Antibody variants against DNA polymerase III subunit psi

The target is bacterial DNA polymerase III subunit psi: MNKYLHAMGIELWRSRQDSPSQVPFMLLVPDADERVLQHPLVLKVLALLGLEAGQCSVGNRPVAGQEVIWNMFPEPVEGAWLHSSQPAQLMSGSEGKRALWQQIWHRLEAK

The starting antibody Fv, numbered sequentially along each chain: VH: QVQLVQSGAEVKKPGASVKVSCKASGYNITDHNINWMRQAPGQGLEWMGWINPSRGRATYADKFQGRVTFTLDTSISTAYMELSRLRSDDTAVYYCARLWTPEDENGDYWGQGTLVTVSS VL: DVVMTQSPLSLPVTLGQPASISCRSSQSVVNIFGINPLHWYLQKPGQSPQLLIYLGSNRFSGVPDRFSGSGSGTDFTLKISRVEAEDVGVYYCMQFLEKPRTFGQGTKLEIK

Modelled complex:
Amino acid sequence: MNKYLHAMGIELWRSRQDSPSQVPFMLLVPDADERVLQHPLVLKVLALLGLEAGQCSVGNRPVAGQEVIWNMFPEPVEGAWLHSSQPAQLMSGSEGKRALWQQIWHRLEAK
Amino acid sequence: QVQLVQSGAEVKKPGASVKVSCKASGYNITDHNINWMRQAPGQGLEWMGWINPSRGRATYADKFQGRVTFTLDTSISTAYMELSRLRSDDTAVYYCARLWTPEDENGDYWGQGTLVTVSS
Amino acid sequence: DVVMTQSPLSLPVTLGQPASISCRSSQSVVNIFGINPLHWYLQKPGQSPQLLIYLGSNRFSGVPDRFSGSGSGTDFTLKISRVEAEDVGVYYCMQFLEKPRTFGQGTKLEIK
Repeated sequence: MNKYLHAMGIELWRSRQDSPSQVPFMLLVPDADERVLQHPLVLKVLALLGLEAGQCSVGNRPVAGQEVIWNMFPEPVEGAWLHSSQPAQLMSGSEGKRALWQQIWHRLEAK
Repeated sequence: QVQLVQSGAEVKKPGASVKVSCKASGYNITDHNINWMRQAPGQGLEWMGWINPSRGRATYADKFQGRVTFTLDTSISTAYMELSRLRSDDTAVYYCARLWTPEDENGDYWGQGTLVTVSS
Repeated sequence: DVVMTQSPLSLPVTLGQPASISCRSSQSVVNIFGINPLHWYLQKPGQSPQLLIYLGSNRFSGVPDRFSGSGSGTDFTLKISRVEAEDVGVYYCMQFLEKPRTFGQGTKLEIK
């Protein structure tokens, strides 16, 4: 019987996790590394947008039903709220940070 | 040739209200926030807040919350600031401005100012 | 509120001589991206304020290169390399890291 798997919390664990297909927002990251949602800069930017990491998934291509909020690929993605390099590359220079700040400025009510 | 042209000077008694207009030309008023500042005679500048024209949402500095209202009439490209329950320390020149933003680093435009005098 | 403190408040200068104006903030004026949201304005007699320096060190369009801004964090400086008669007026720093936007109390530059 499969009660072991349910008793071990496999089904509960899946039903309690924030499923990527159920969360409204997405970050597009070339290596699809979920640890990007633990990066201090990423958390601060999400907070500025009024978002929490738990509302976001990470992937390397758009998913129907999710709004792409942050594209970290070199190529632009239509409809993405933000576009930049990945956090490590972003932290090593000033030009990318200023470009990202400009984009956040226009998402907020500071026109 | 962006311009912000404000209404003329006003003399008011304590307890009254004043409404200052700010007519924008040379751009679409819905594209940029309008900020309001004031300057008491011989004093420095004080930010009062702004209105975001996209949604008509105003933000007020806490000091003015409850006494000031910002509005827009986009059909005549005009922003308004109304200050109520006036008192003598509200005597100041009031400015509207489209301030510098990171997307328009060549734009910073102020109205000519409107003197509001509150005296009994 | 972030308090902006200017010094000196009165600055008499001989024509052709340099001038320096200090602006100190009660807390660091730097955002999470390392940008200083701080401007310098000049209000000439009888006029509205005009932007001189944006983001601490960038000259606004049409501003002569004798004006320069520097500093970071809590300490910012506006310098005029050679004062001209048209530079007379009151200089303000302004921060916009946090609402409300706040101005320094002003530095009145005069020709002596």

All structures and binding outcomes described here are computed predictions, and none has been measured.

1. For light-chain P37V, the prediction is improved binding. The proline in CDR-L1 has no steady contact with the target, whereas valine packs against target Trp101. A small branched hydrophobic group probably fills space beside the indole ring. This variant becomes the incumbent, the design on which further replacements are made and judged.

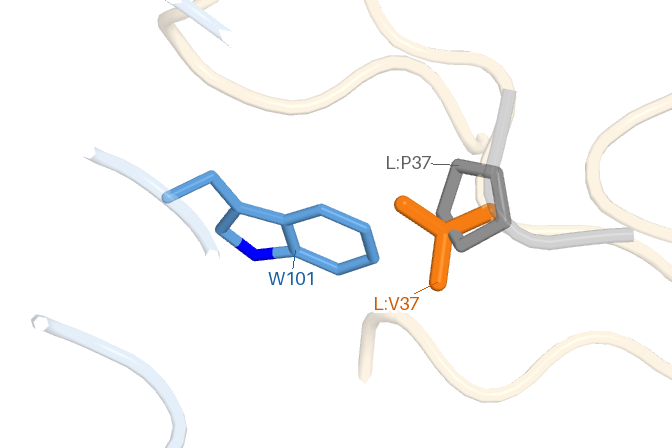
Light-chain P37V beside target Trp101, with the old side chain gray, the new one orange and the target blue. Each close-up shows one of several predicted models, with close polar atoms joined by dashes; the text follows the consensus of the predictions, so the two can differ.

2. When heavy-chain R57W + heavy-chain W100V + light-chain N58Q are present, the binder's hold is expected to loosen greatly. Beforehand, heavy-chain Arg57 and light-chain Asn58 only graze target Lys111 and Arg98, respectively, while heavy-chain Trp100 rests against target Trp101. The variant cannot be placed reliably. Losing the aromatic contact is a plausible cause, but no replacement is isolated.

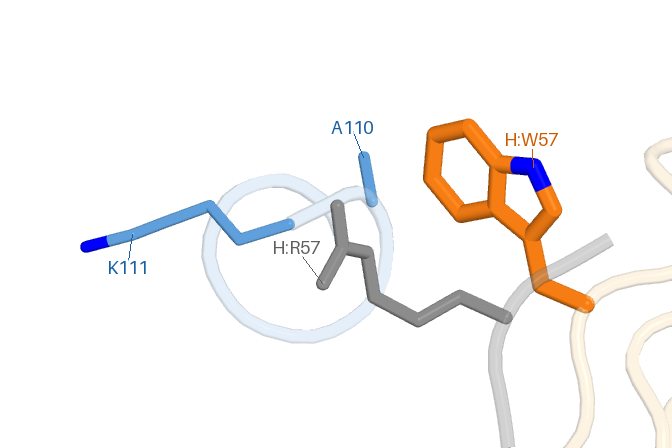
Heavy-chain R57W with target Ala110 and Lys111.

3. Following heavy-chain G56N + light-chain F96M + light-chain E98Q, predicted binding is essentially unaltered, and the incumbent stays. Methionine gives up the phenylalanine's packing against target Trp101 and Trp105; the other two positions lack steady contacts before and after. A new salt bridge from light-chain Lys99 to target Glu109 may compensate.

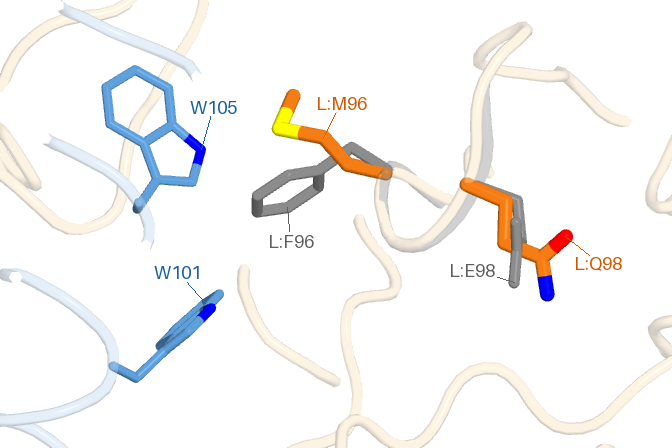
Light-chain F96M + E98Q with target Trp101 and Trp105.

4. With heavy-chain S54L + heavy-chain R55N + light-chain F96Q, the modelled complex seems more loosely bound. Heavy-chain position 54 stays out of steady contact, while position 55 loses its hydrogen bond to the backbone of target Ala110. Light-chain Gln96 keeps target Trp105 but loses Trp101. Packing also thins at target Val45 and Gln102, so several losses may add up.

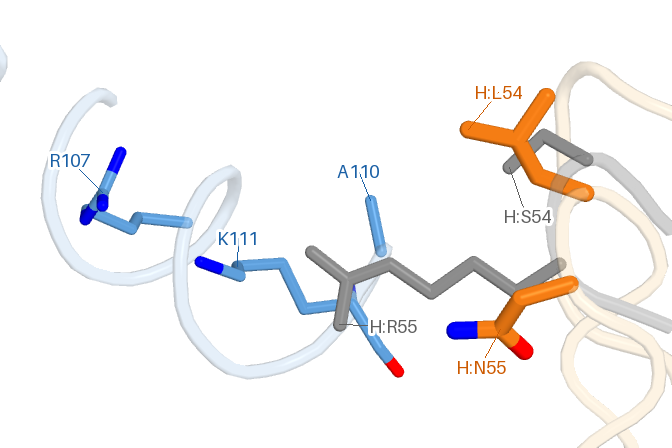
Heavy-chain S54L + R55N with target Arg107, Ala110 and Lys111.

5. The light-chain R101W variant's predicted grip is tighter than before, and it becomes the incumbent. Both side chains at this CDR-L3 position merely brush target Trp105, so direct contact does not explain the gain. Hydrogen bonds to the target backbone appear elsewhere, from heavy-chain Asn33 to Glu109 and from heavy-chain Asn52 and Ser54 to Ala110. Tryptophan may help settle the neighbouring loops.

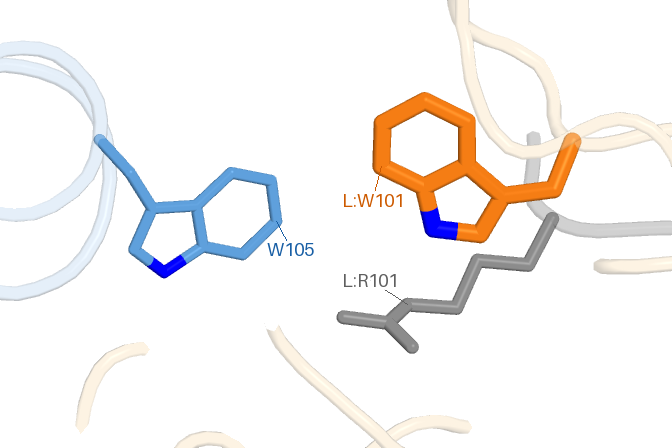
Light-chain R101W with target Trp105.

6. For light-chain I35R, the prediction is severely impaired binding. Isoleucine in CDR-L1 lies against target Arg98 and Trp101, and the arginine variant has no dependable bound structure. Putting a positive charge beside Arg98, while removing a hydrophobic partner for Trp101, is the likely problem.

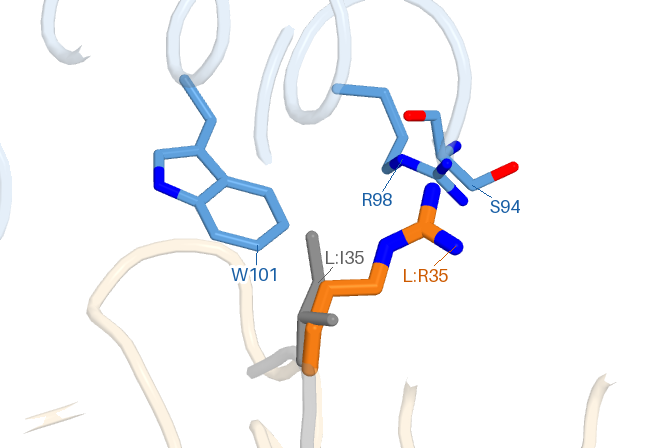
Light-chain I35R, overlaid on the incumbent's pose, with target Ser94, Arg98 and Trp101.

7. When heavy-chain P102A is present, the hold is expected to loosen sharply. This CDR-H3 proline sits against target Trp101 and Trp105, and its backbone hydrogen-bonds to Gln102. With alanine, the binder's placement is uncertain. The proline ring probably supplies both nonpolar surface and a restraint on loop shape.

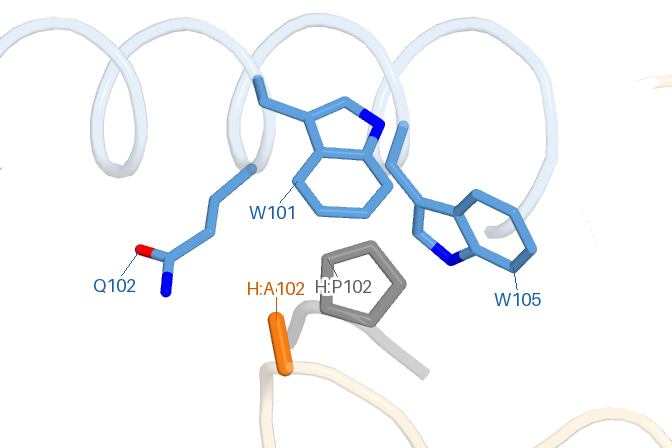
Heavy-chain P102A, overlaid on the incumbent's pose, with target Trp101, Gln102 and Trp105.

8. Following heavy-chain R55Q, computed binding is about the same, and the replacement is not kept. Arginine in CDR-H2 touches target Lys111 and hydrogen-bonds to its backbone; glutamine does neither. These contacts at the target's very end may be worth little, or new packing between heavy-chain Pro102 and target Gln102 may offset their loss.

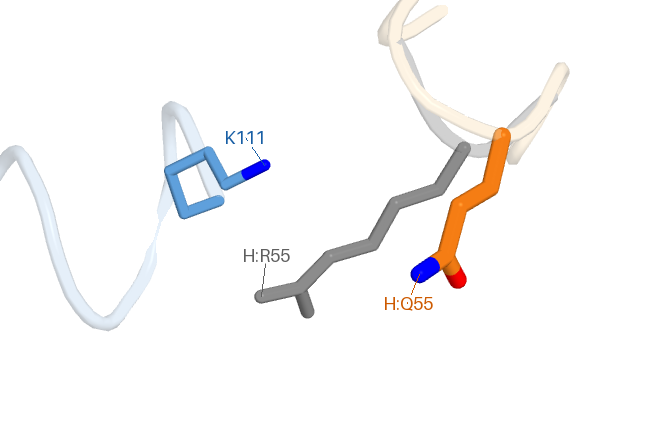
Heavy-chain R55Q with target Lys111.

9. With heavy-chain N52S + heavy-chain R57I + light-chain F96H, the modelled complex seems less tightly bound. Heavy-chain Asn52 hydrogen-bonds to the backbone of target Glu109 and Ala110, whereas serine bonds to that of Lys111. Heavy-chain position 57 has no steady contact either way, and light-chain His96 still meets target Trp105. The shifted bonds or the more polar ring could be responsible.

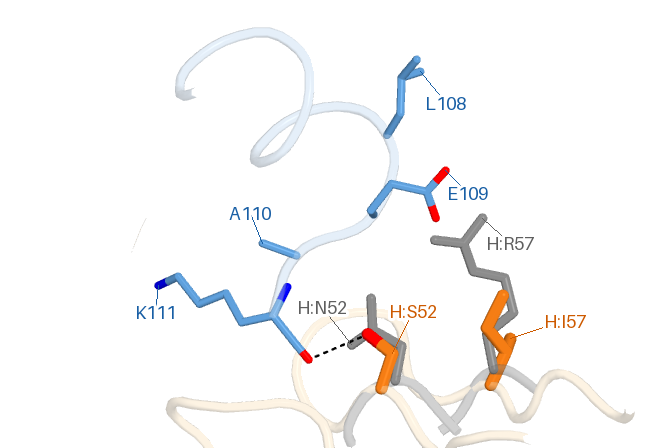
Heavy-chain N52S + R57I with target Leu108, Glu109, Ala110 and Lys111.

10. The heavy-chain T101S + light-chain G56N + light-chain K99R variant's predicted grip is looser than the incumbent's. Serine retains the packing against target Trp105, arginine retains the salt bridge to target Glu109, and light-chain position 56 remains without a steady partner. These contacts explain little, though heavy-chain Ser54 and Arg55 lose their bonds to the target backbone, suggesting an indirect effect.

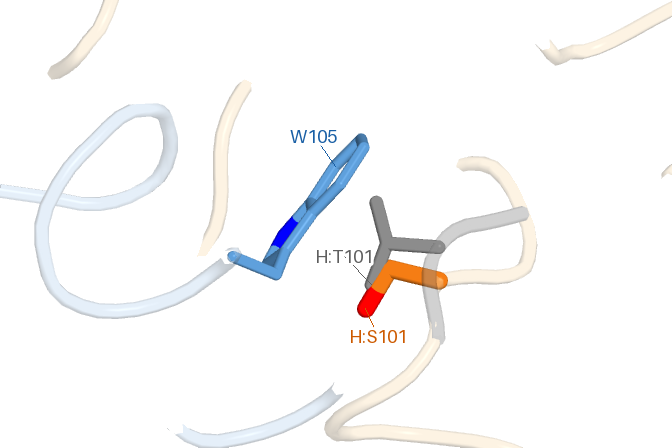
Heavy-chain T101S with target Trp105.

11. For heavy-chain R57E, the prediction is roughly unaltered binding, so the incumbent stands. Neither arginine nor glutamate engages the target steadily here. Tolerance of a full charge reversal suggests that this CDR-H2 position contributes little electrostatically.

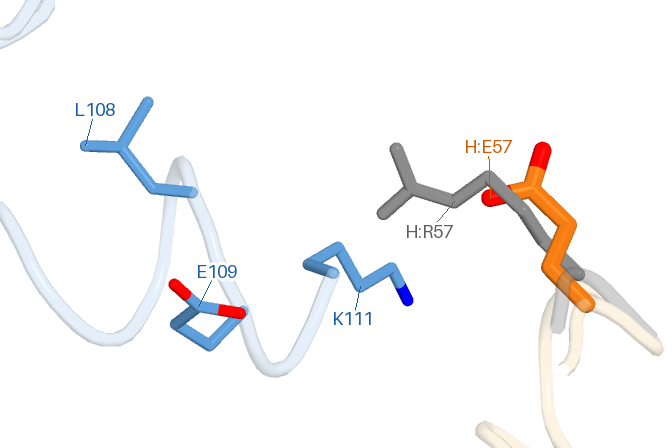
Heavy-chain R57E with target Leu108, Glu109 and Lys111.

12. When light-chain I32L is present, the hold is expected to loosen. Isoleucine covers target Leu41, Lys44, Val45 and Leu48 along one helix face, but leucine reaches only Lys44 and Leu48. Heavy-chain Ser54 also loses its bond to target Ala110. Since the two isomers are similarly hydrophobic, the branch point probably determines the fit.

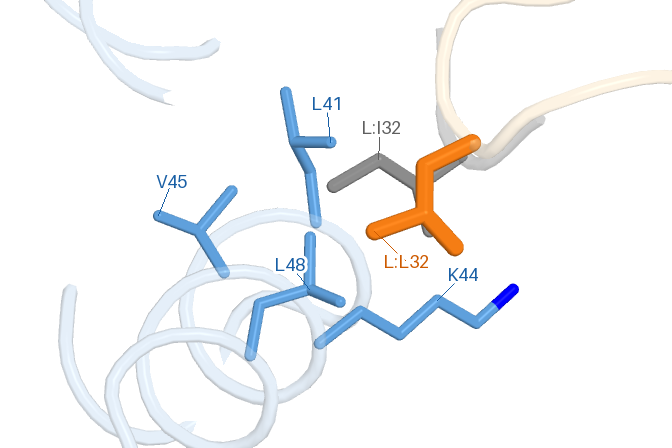
Light-chain I32L with target Leu41, Lys44, Val45 and Leu48.

13. Following heavy-chain T30I + heavy-chain R55K + light-chain I35F, predicted binding is enhanced, and all three pass into the incumbent. Heavy-chain position 30 has no steady contact in either form, and Lys55 preserves the arginine's contacts with target Lys111. Light-chain Phe35 keeps target Arg98 and Trp101 and adds Ser94 and Lys97. Its broader surface may explain the gain, although it is not tested alone.

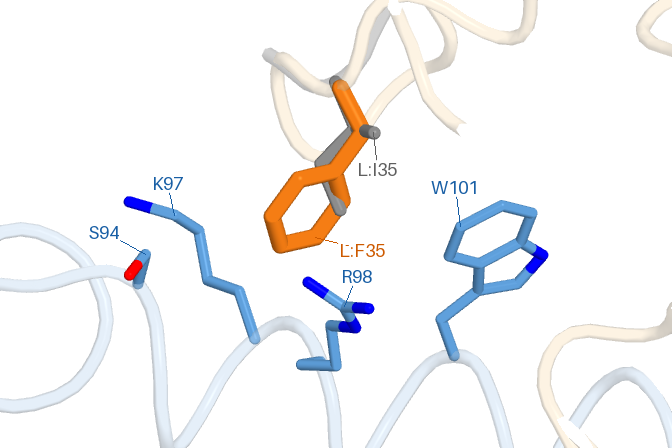
Light-chain I35F with target Ser94, Lys97, Arg98 and Trp101.

14. With heavy-chain S54G + heavy-chain P102M + light-chain F96P, the modelled complex seems far more loosely bound. Glycine drops the serine's hydrogen bond to target Ala110, methionine trades target Trp105 for Arg98, and light-chain Pro96 also leaves Trp105. Contacts around target Glu109 rearrange as well. Uncovering Trp105 plausibly matters, though all three replacements could also alter loop shape.

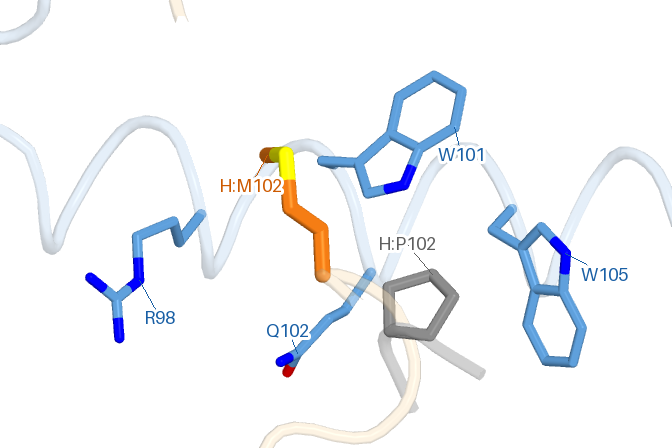
Heavy-chain P102M with target Arg98, Trp101, Gln102 and Trp105.

15. The light-chain V37F variant's computed grip is much looser than before. Phenylalanine keeps the valine's contact with target Trp101 and adds Trp105, yet light-chain Phe35 loses target Ser94 and heavy-chain Asn52 loses its bond to target Glu109. The ring is probably too bulky and displaces its neighbours, so an added contact need not help.

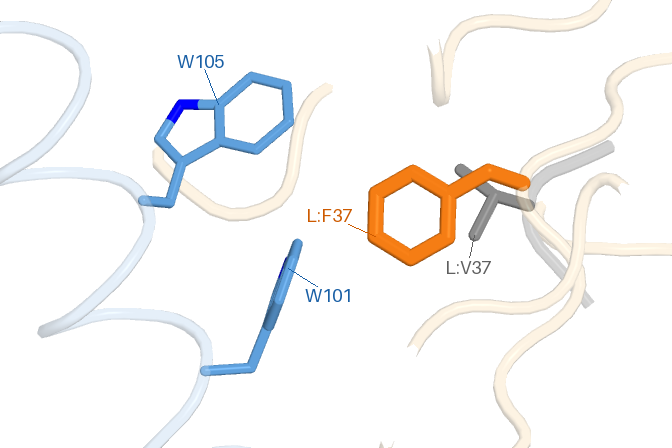
Light-chain V37F with target Trp101 and Trp105.

16. For heavy-chain T101S + heavy-chain P102L + light-chain F96M, the prediction is greatly impaired binding. All three original residues pack against target Trp105, and no trustworthy structure emerges for the variant. Trial 7 makes loss of the proline a reasonable suspect, but the effects cannot be separated here.

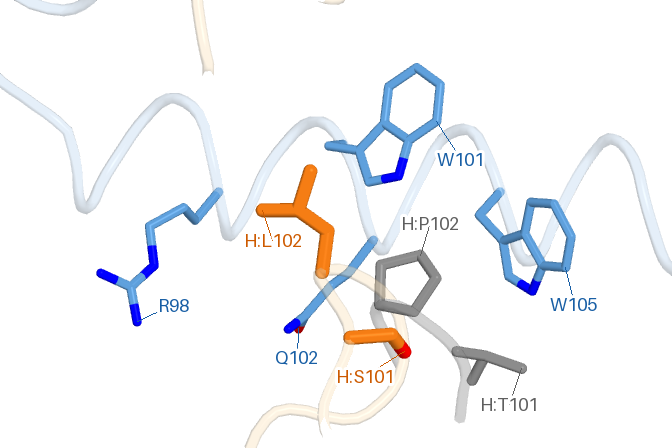
Heavy-chain T101S + P102L with target Arg98, Trp101, Gln102 and Trp105.

17. When heavy-chain P102M is present alone, the hold is expected to loosen greatly. Methionine keeps target Trp101 and the backbone bond to Gln102, but again exchanges Trp105 for Arg98. Heavy-chain Trp100 comes away from target Trp101, and CDR-H2 loses contacts with target Ala110 and Lys111. This replacement could thus suffice to explain trial 14: a flexible side chain apparently cannot stand in for the ring.

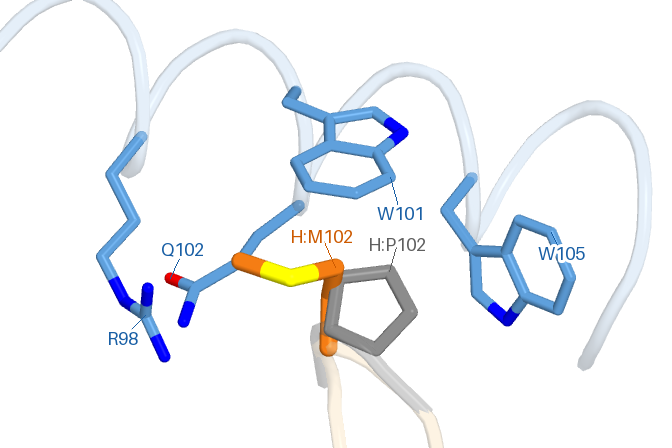
Heavy-chain P102M among target Arg98, Trp101, Gln102 and Trp105.

The best design overall is the incumbent from trial 13, predicted to bind far better than the start. It carries heavy-chain T30I + R55K and light-chain I35F + P37V + R101W.

Its sequence is: VH: QVQLVQSGAEVKKPGASVKVSCKASGYNIIDHNINWMRQAPGQGLEWMGWINPSKGRATYADKFQGRVTFTLDTSISTAYMELSRLRSDDTAVYYCARLWTPEDENGDYWGQGTLVTVSS VL: DVVMTQSPLSLPVTLGQPASISCRSSQSVVNIFGFNVLHWYLQKPGQSPQLLIYLGSNRFSGVPDRFSGSGSGTDFTLKISRVEAEDVGVYYCMQFLEKPWTFGQGTKLEIK

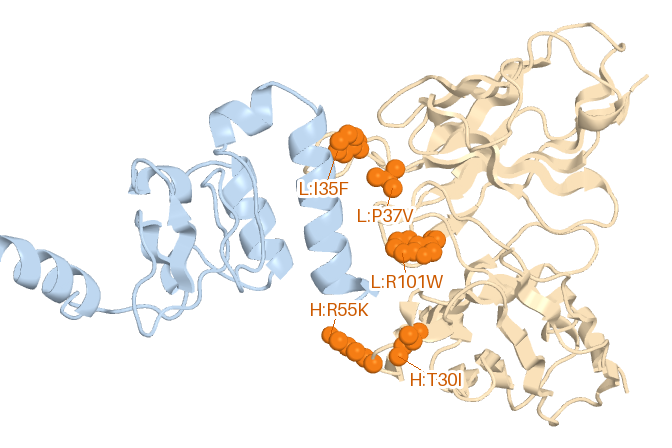
The final complex, with the target pale blue, the binder pale orange and side chains that differ from the start as orange spheres.

The predictions favor a closely fitted nonpolar surface around target Trp101 and Trp105. Heavy-chain Trp100, Thr101 and Pro102 supply it together with light-chain Phe33, Phe35, Val37, Leu55 and Phe96. The clearest preferences are proline at heavy-chain 102 and a compact hydrophobic residue at light-chain 37. Light-chain 35 suits a hydrophobic, possibly aromatic, side chain, and light-chain 32 prefers isoleucine against the target helix bearing Leu41 and Val45. Tryptophan is favored at light-chain 101, apparently indirectly.

Around this core, the favored design uses polar side chains. Heavy-chain Asn33, Asn52 and Ser54 hydrogen-bond to the target backbone at Glu109 and Ala110, and heavy-chain Glu103 bonds to target His106. Salt bridges join heavy-chain Glu105 to target Arg98 and light-chain Lys99 to target Glu109. None of these is tested singly, while heavy-chain 55 and 57 each tolerate a polar substitute.

The predictions argue against replacing heavy-chain Pro102, and against arginine at light-chain 35, a bulky ring at light-chain 37 or leucine at light-chain 32.